User: Which surface of Protein NATD1, from Chrysomeloidea, does this 78-residue minibinder cover?

Target: MARFYTIRSNIINSAIIDCASKRIFKVRLDGSENYATVGYEQIDDNTYNLVHTNIPEELQGRGLGTILAQRIFEHLVNNNKKFKLTCEFLQNVYAKKFSDKYSAYVI

Starting binder: SLARRRLIAMIARSTARGIKRVRPEIPVSAHRDEITVIIDGKRHIIIVDVDDGYADYTVPGEIRDEFIRILAEIRAAQ

A model of the two together, with the target as the first chain:
């Protein structure tokens, strides 16, 4: 009798690329040329304001927005950065899914 | 839904690409929600699902520990 185990993991994507000259984070979500981007303002060395999100039409879906938010929040938290959520999309995902986990980092 | 299936397929493909990057000796492919690997001459199917922003992998017991290590290597490499 074969046994099967469920392993839960954060979504595996391409690395987040910080394009500081354009003030965007890029995330490649489908293993190809398609990028989601998050535009930001750096308030100071330790604090970011996440301003807007662009998800290409072919990548749009409820679960993908949550994955993108998770990857961006994880990136900032792992680098000990705090963040403000001007982007309404990210604010809504944060409030719904991540407030318990990341509240110490959101201003 | 169509959006959910597209997301699952994306995760399967991204995982397979990660496996190829960190373990190029492991034959791997992805189709829909299935990742197929050949380990020690034996074919295994890993099923991908998504829940609450996480990927859930259903993995045969024979390769469970190795797959956990592979996932850790993929994350370390990104």
């Amino acid at each position: 009798m074969a046994r099967f185990y469920t392993i839960r993991s954060n979504i595996i994507n391409s690395a987040i690329i910080d394009c500081a000259s354009k003030r965007i984070f890029k995330v490649r979500l489908d293993g190809s040329e398609n990028y989601a981007t998050v535009g930001y303002e750096q308030i100071d060395d330790n604090t970011y304001n996440l301003v807007h999100t662009n998800i290409p039409e072919e990548l749009q879906g409820r679960g993908l927005g949550t994955i993108l938010a998770q990857r961006i929040f994880e990136h900032l938290v792992n680098n000990n950065k705090k963040f403000k959520l001007t982007c309404e999309f990210l604010q809504n995902v944060y409030a719904k899914k991540f407030s318990d986990k990341y509240s110490a980092y959101v201003i | 839904s169509l959006a959910r299936r597209r997301l699952i397929a994306m995760i399967a493909r991204s995982t397979a690409r990660g496996i190829k990057r960190v373990r190029p000796e492991i034959p791997v492919s992805a189709h829909r929600d299935e990742i197929t690997v050949i380990i020690d001459g034996k074919r295994h199917i890993i099923i991908v699902d998504v829940d609450d922003g996480y990927a859930d992998y259903t993995v045969p017991g024979e390769i469970r520990d190795e797959f956990i290590r592979i996932l850790a290597e993929i994350r370390a490499a990104q």

Model: It covers the target strand from F4 to S9, nearby loops and a helix carrying L64 and I67. The binder's fourth strand pairs with that strand through backbone hydrogen bonds, with the binder's two helices adding side-chain contacts. All structures and binding changes here are computed, not measured. Each trial mutates the parent, meaning the best binder so far.

User: What does D52Y+R64F do?

Model: It is predicted to weaken binding. In the parent, loop residue D52 forms a salt bridge with target K97, and R64 in the binder's second helix rests against target Y5. Both charges give way to aromatic rings, and the variant cannot be placed reliably, so either mutation could be responsible.

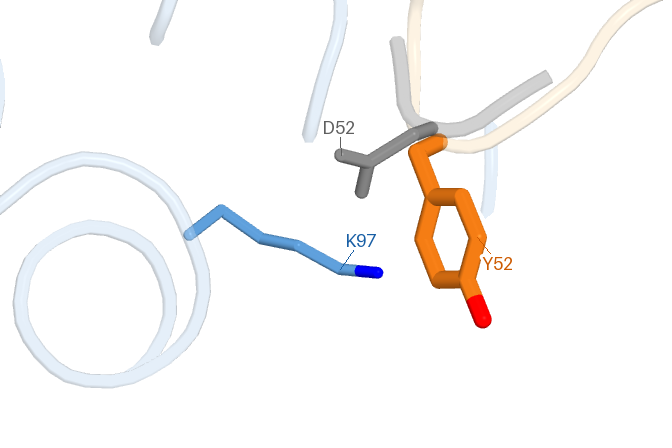
D52Y is overlaid on the parent's pose, with the old side chain gray, the new one orange and target K97 blue. Each close-up shows one of several predicted models, with close polar atoms joined by dashes; the text goes by what most predictions agree on, which may be fewer bonds.

User: And A55W+R75L?

Model: This pair is expected to hurt badly. Binder A55, in the pairing strand, shares a backbone hydrogen bond with target S9, while the second helix's R75 grazes target N10. No dependable pose emerges. Tryptophan may crowd the paired strands, though its effect cannot be separated from the leucine's.

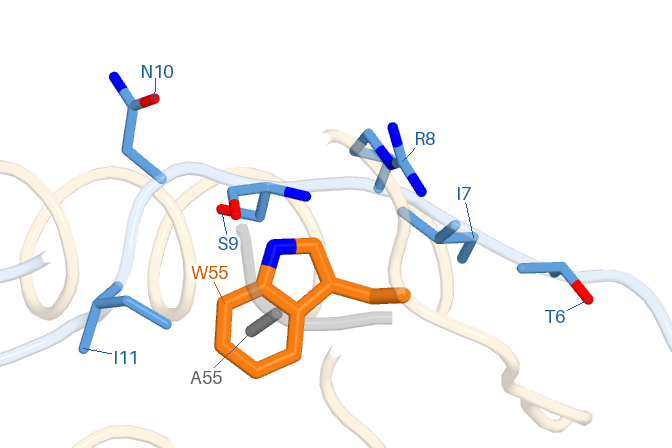
A55W is overlaid on the parent's pose beside target T6 through I11.

User: What about R64K alone?

Model: Predicted binding is essentially unchanged, so the parent stays. Lysine lies against target Y5 as arginine does, suggesting that either long, positive side chain serves. Elsewhere, binder S14 and R17 pick up contacts with target D30, while binder V59 loses its packing against target I7.

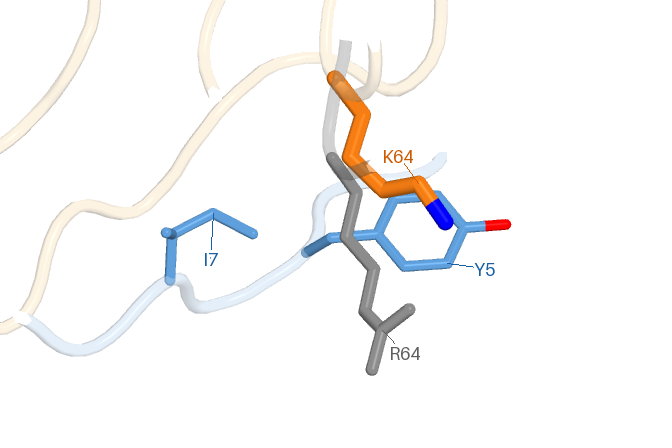
R64K appears with target Y5 and I7.

User: How does Y57N fare?

Model: It is predicted to weaken binding sharply. Binder Y57 sits midway along the pairing strand, bonded backbone to backbone with target I7. Asparagine could make that same bond, yet the variant has no trustworthy placement. The ring may provide packing or strand stability that a small polar side chain cannot.

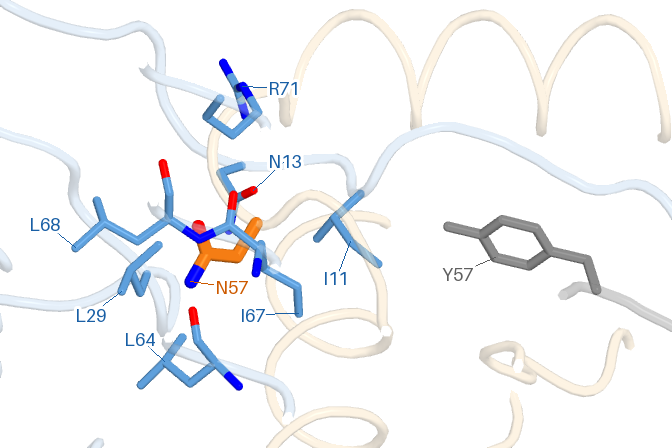
Y57N is overlaid on the parent's pose among target residues including I11, L29, L64 and I67.

User: What happens with S14I+R17L?

Model: These mutations are expected to hurt. Both are in the binder's first helix, where S14 brushes target D30 and G31, and R17 just reaches target S32. Greasy side chains may suit this polar loop poorly at one position or both, but the variant's placement is too uncertain to tell.

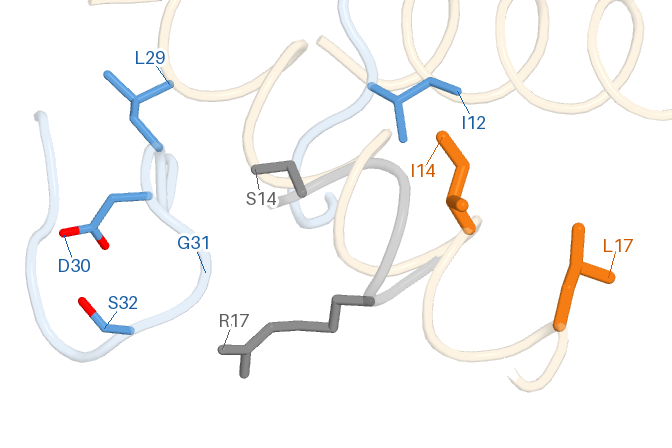
S14I+R17L is overlaid on the parent's pose near target I12 and L29 through S32.

User: And R4E+E34T+I47T?

Model: The trio is predicted to strengthen binding and becomes the parent. These positions, in the binder's first helix, second strand and third strand respectively, hold no steady target contact before or after. Binder M10 shifts from target D30 and L64 to target L59, but the contacts do not explain the gain or single out a mutation.

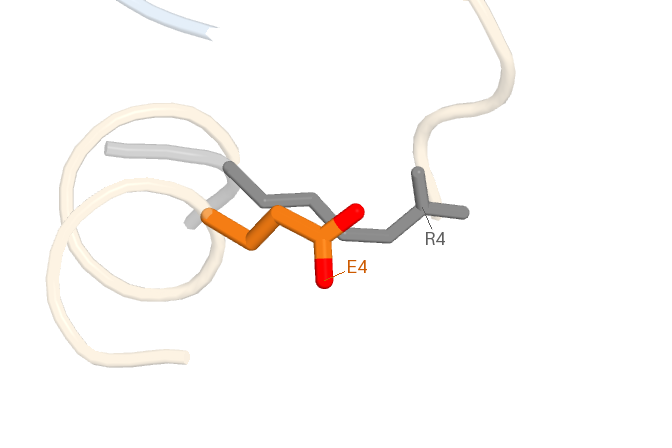
R4E is shown with no target residue close enough to draw.

User: What does Y54F do?

Model: It is expected to hurt. In the binder's pairing strand, either ring lies against target R8 and N10, so the contacts show no cause. Only the hydroxyl is removed, which suggests that it is useful beside these polar residues.

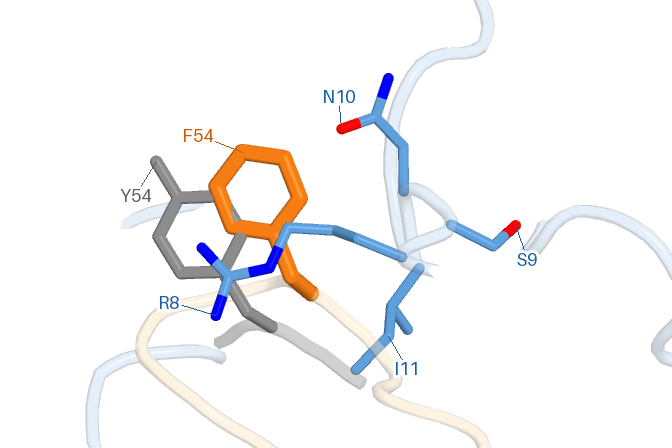
Y54F appears beside target R8 through I11.

User: How about G53D+R75Y?

Model: A large loss of binding is predicted. Binder G53, in the loop before the pairing strand, makes a backbone hydrogen bond with target I11. Binder R75 now hydrogen-bonds to target S9 and leans on target N13. The variant's pose is unresolved. Aspartate may strain a turn suited to glycine, or tyrosine may fail to replace arginine's flexible polar reach.

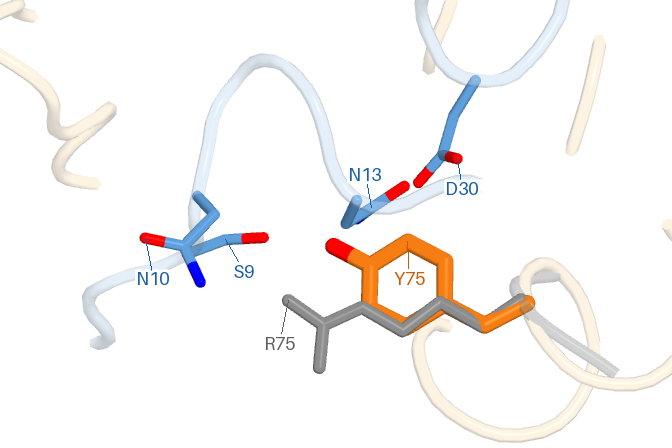
R75Y is overlaid on the parent's pose near target S9, N10, N13 and D30.

User: And Y54R+A55Q?

Model: Together they are predicted to weaken binding. The parent's Y54 covers target R8 and N10, and its A55 pairs with target S9. The new contacts are uncertain. Arginine might be repelled by target R8, and glutamine might be too large for alanine's place.

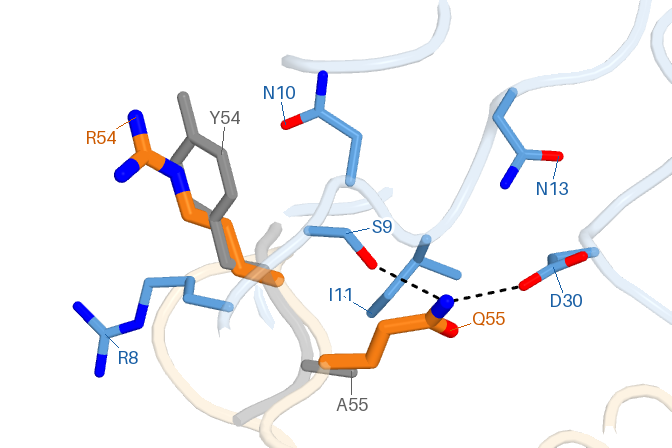
Y54R+A55Q appears with target R8 through I11, N13 and D30.

User: What comes of L7W?

Model: This mutation is expected to hurt. In the binder's first helix, leucine touches target L64, whereas tryptophan reaches target I11 and L59 too. However, binder M10 loses contact with target L29. The larger ring may disturb neighboring packing, so touching more residues need not mean fitting better.

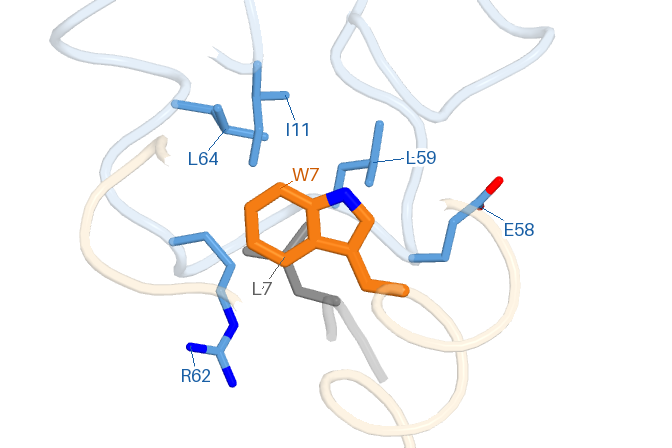
L7W is shown among target I11, E58, L59, R62 and L64.

User: What about H44T?

Model: It is expected to help, and it is carried forward. Neither side chain at this third-strand position steadily touches the target. Elsewhere, binder D49 gains a salt bridge with target R62, binder L7 settles against that arginine, and binder I11 meets target L29. Binder M10 leaves target L59, and binder V50 and G53 let go of target I11. Threonine favors strands, so the benefit may come indirectly through the fold.

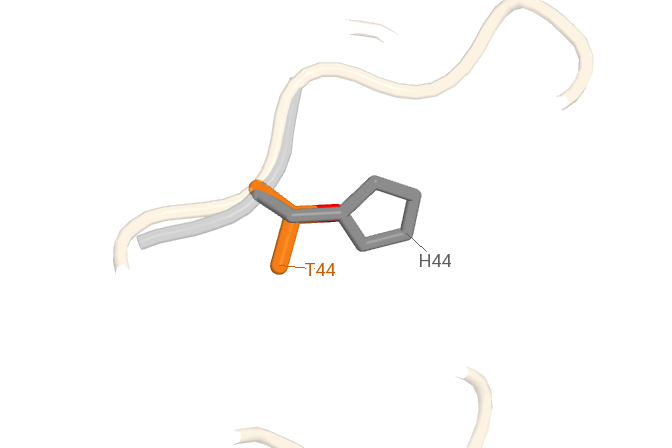
H44T is shown with no target residue within drawing range.

User: How does D56W+V59I+R64L fare?

Model: It is predicted to weaken binding greatly. Binder D56 touches target T6 and forms a salt bridge with target R8. Binder V59 pairs with target Y5 and contacts target I7, and binder R64 also meets target Y5. No reliable pose remains. Tryptophan cannot keep the salt bridge, a plausible cost, but this trial does not isolate it.

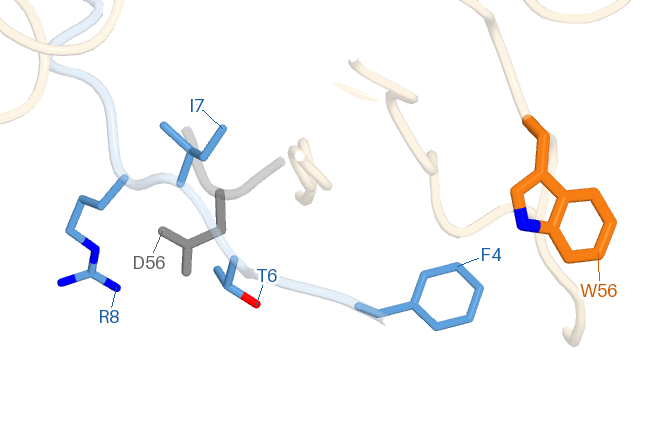
D56W is overlaid on the parent's pose beside target F4, T6, I7 and R8.

User: And P60R+Q78F?

Model: The pair is expected to hurt considerably. Arginine keeps proline's contact with target F4 at the end of the pairing strand, while the binder's terminal residue moves from target D30 to G31. Binder G53 regains its bond to target I11, but binder D49 and V50 lose their bonds to target R62, and binder I11 leaves target L29. Those distant losses may matter more than the local changes.

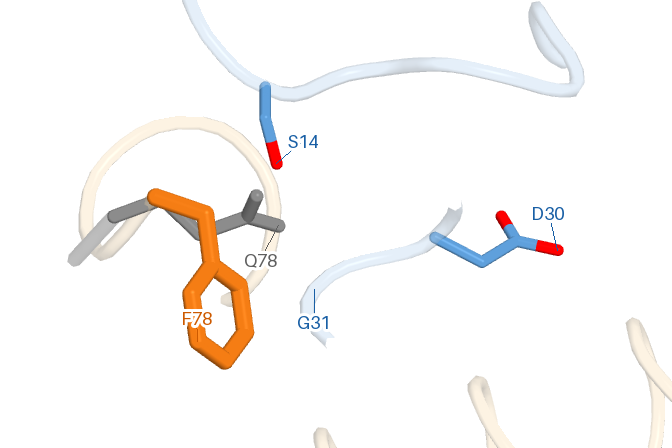
Q78F appears with target S14, D30 and G31.

User: What does T58M+R75L do?

Model: Much weaker binding is predicted. The parent's T58, in the pairing strand, lies against target F4, while its R75 hydrogen-bonds to target S9 and the N10 backbone and touches target N13. The variant cannot be positioned with confidence. Leucine's side chain cannot make those bonds, although methionine may also contribute.

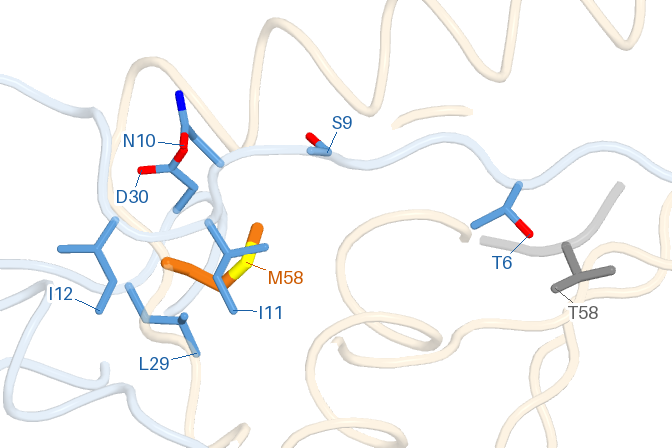
T58M is overlaid on the parent's pose, with target residues including T6, S9 and N10.

User: How about E4Q+T58I?

Model: This combination is expected to hurt. In the current parent, E4 forms a salt bridge with target R62, whereas neutral glutamine holds no steady contact. Isoleucine keeps threonine's contact with target F4. Binder L7 and D49 also lose target R62, and binder I11 loses target L29. New contacts, from binder A3 to target R62 and from binder L7 and V50 to target I11, apparently do not compensate. The missing charge is a plausible but unisolated cause.

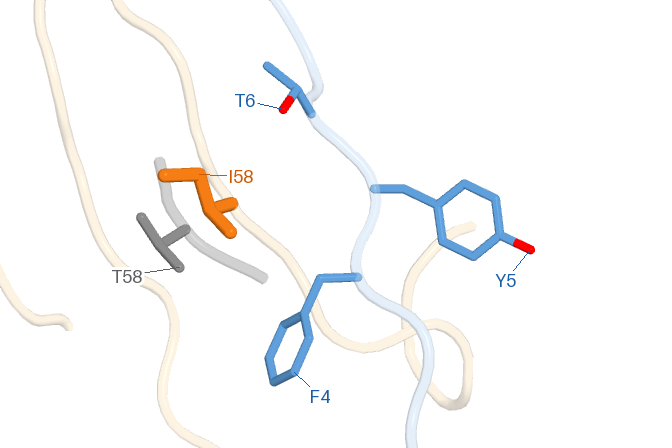
T58I appears beside target F4, Y5 and T6.

User: And R6M+D51G+Y54L?

Model: These are predicted to weaken binding severely. The binder's first-helix R6 only skims target E57, but its third-strand D51 forms a salt bridge with target R8, and its Y54 contacts target R8, N10 and I67. The new arrangement is uncertain. Removing both an acid and a ring around target R8 may be the main cost.

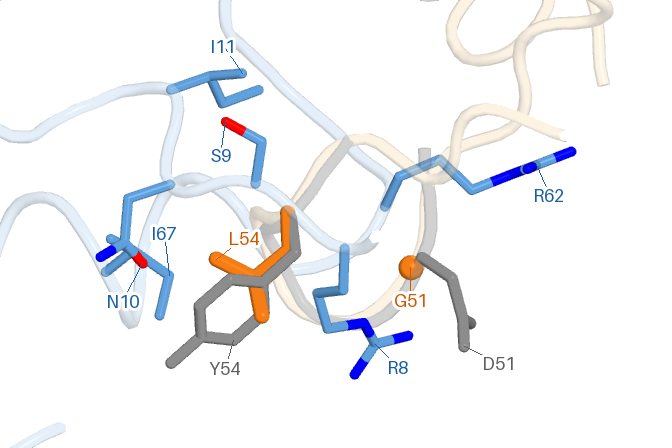
D51G+Y54L is overlaid on the parent's pose near target R8 through I11, R62 and I67.

User: What happens with I11V+R17Y?

Model: The pair is predicted to strengthen binding and joins the parent. In the binder's first helix, the smaller valine keeps the contact with target I11 but gives up target L29. Tyrosine, like arginine before it, only grazes target G31. These contacts do not account for the gain, and neither mutation can take sole credit.

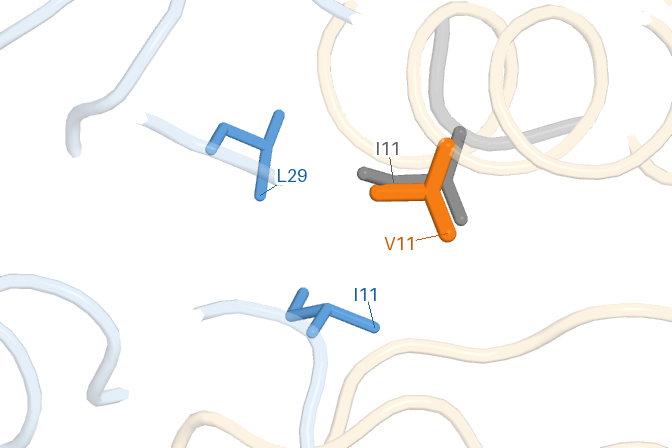
Binder I11V appears with target I11 and L29.

User: Which design is best overall?

Model: It carries R4E+I11V+R17Y+E34T+H44T+I47T and is predicted to bind far more strongly than the start, with moderate confidence in its interface.

Final binder: SLAERRLIAMVARSTAYGIKRVRPEIPVSAHRDTITVIIDGKRTIITVDVDDGYADYTVPGEIRDEFIRILAEIRAAQ

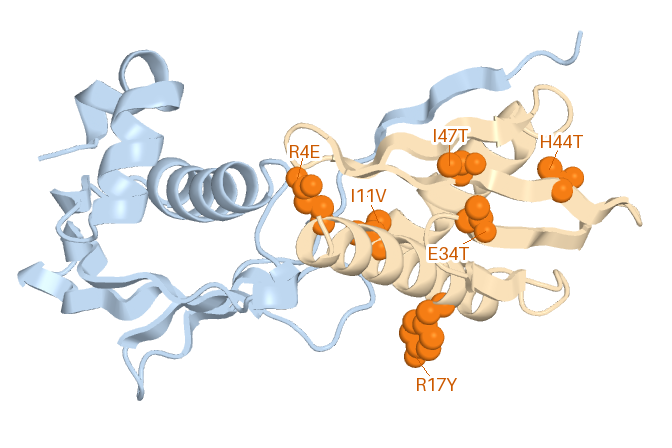
The final complex shows the target in pale blue, the binder in pale orange and the mutated side chains as orange spheres.

User: What does this target want from a binder?

Model: The predictions favor an intact strand pairing, with binder A55, Y57, V59 and G61 bonded to the backbones of target S9, I7, Y5 and R3. Along that binder strand, they favor tyrosine at 54 and 57. Less certainly, since these changed only in combinations, they favor small residues at 53 and 55, and T58 and P60 against target F4.

The best model matches target arginines with acids: binder D51 and D56 for target R8, and binder E4 and D49 for target R62. The binder's first helix offers moderately sized hydrophobic residues at 7, 10 and 11. Its second helix accepts arginine or lysine at 64 and keeps R75 beside target N13.

The predictions argue against tryptophan at binder position 7, replacing the strand's tyrosines, and combinations that add bulk to the pairing strand or remove interface charges. Every predicted gain leaves that strand untouched, and most retained mutations lie at the edge of the interface or away from it.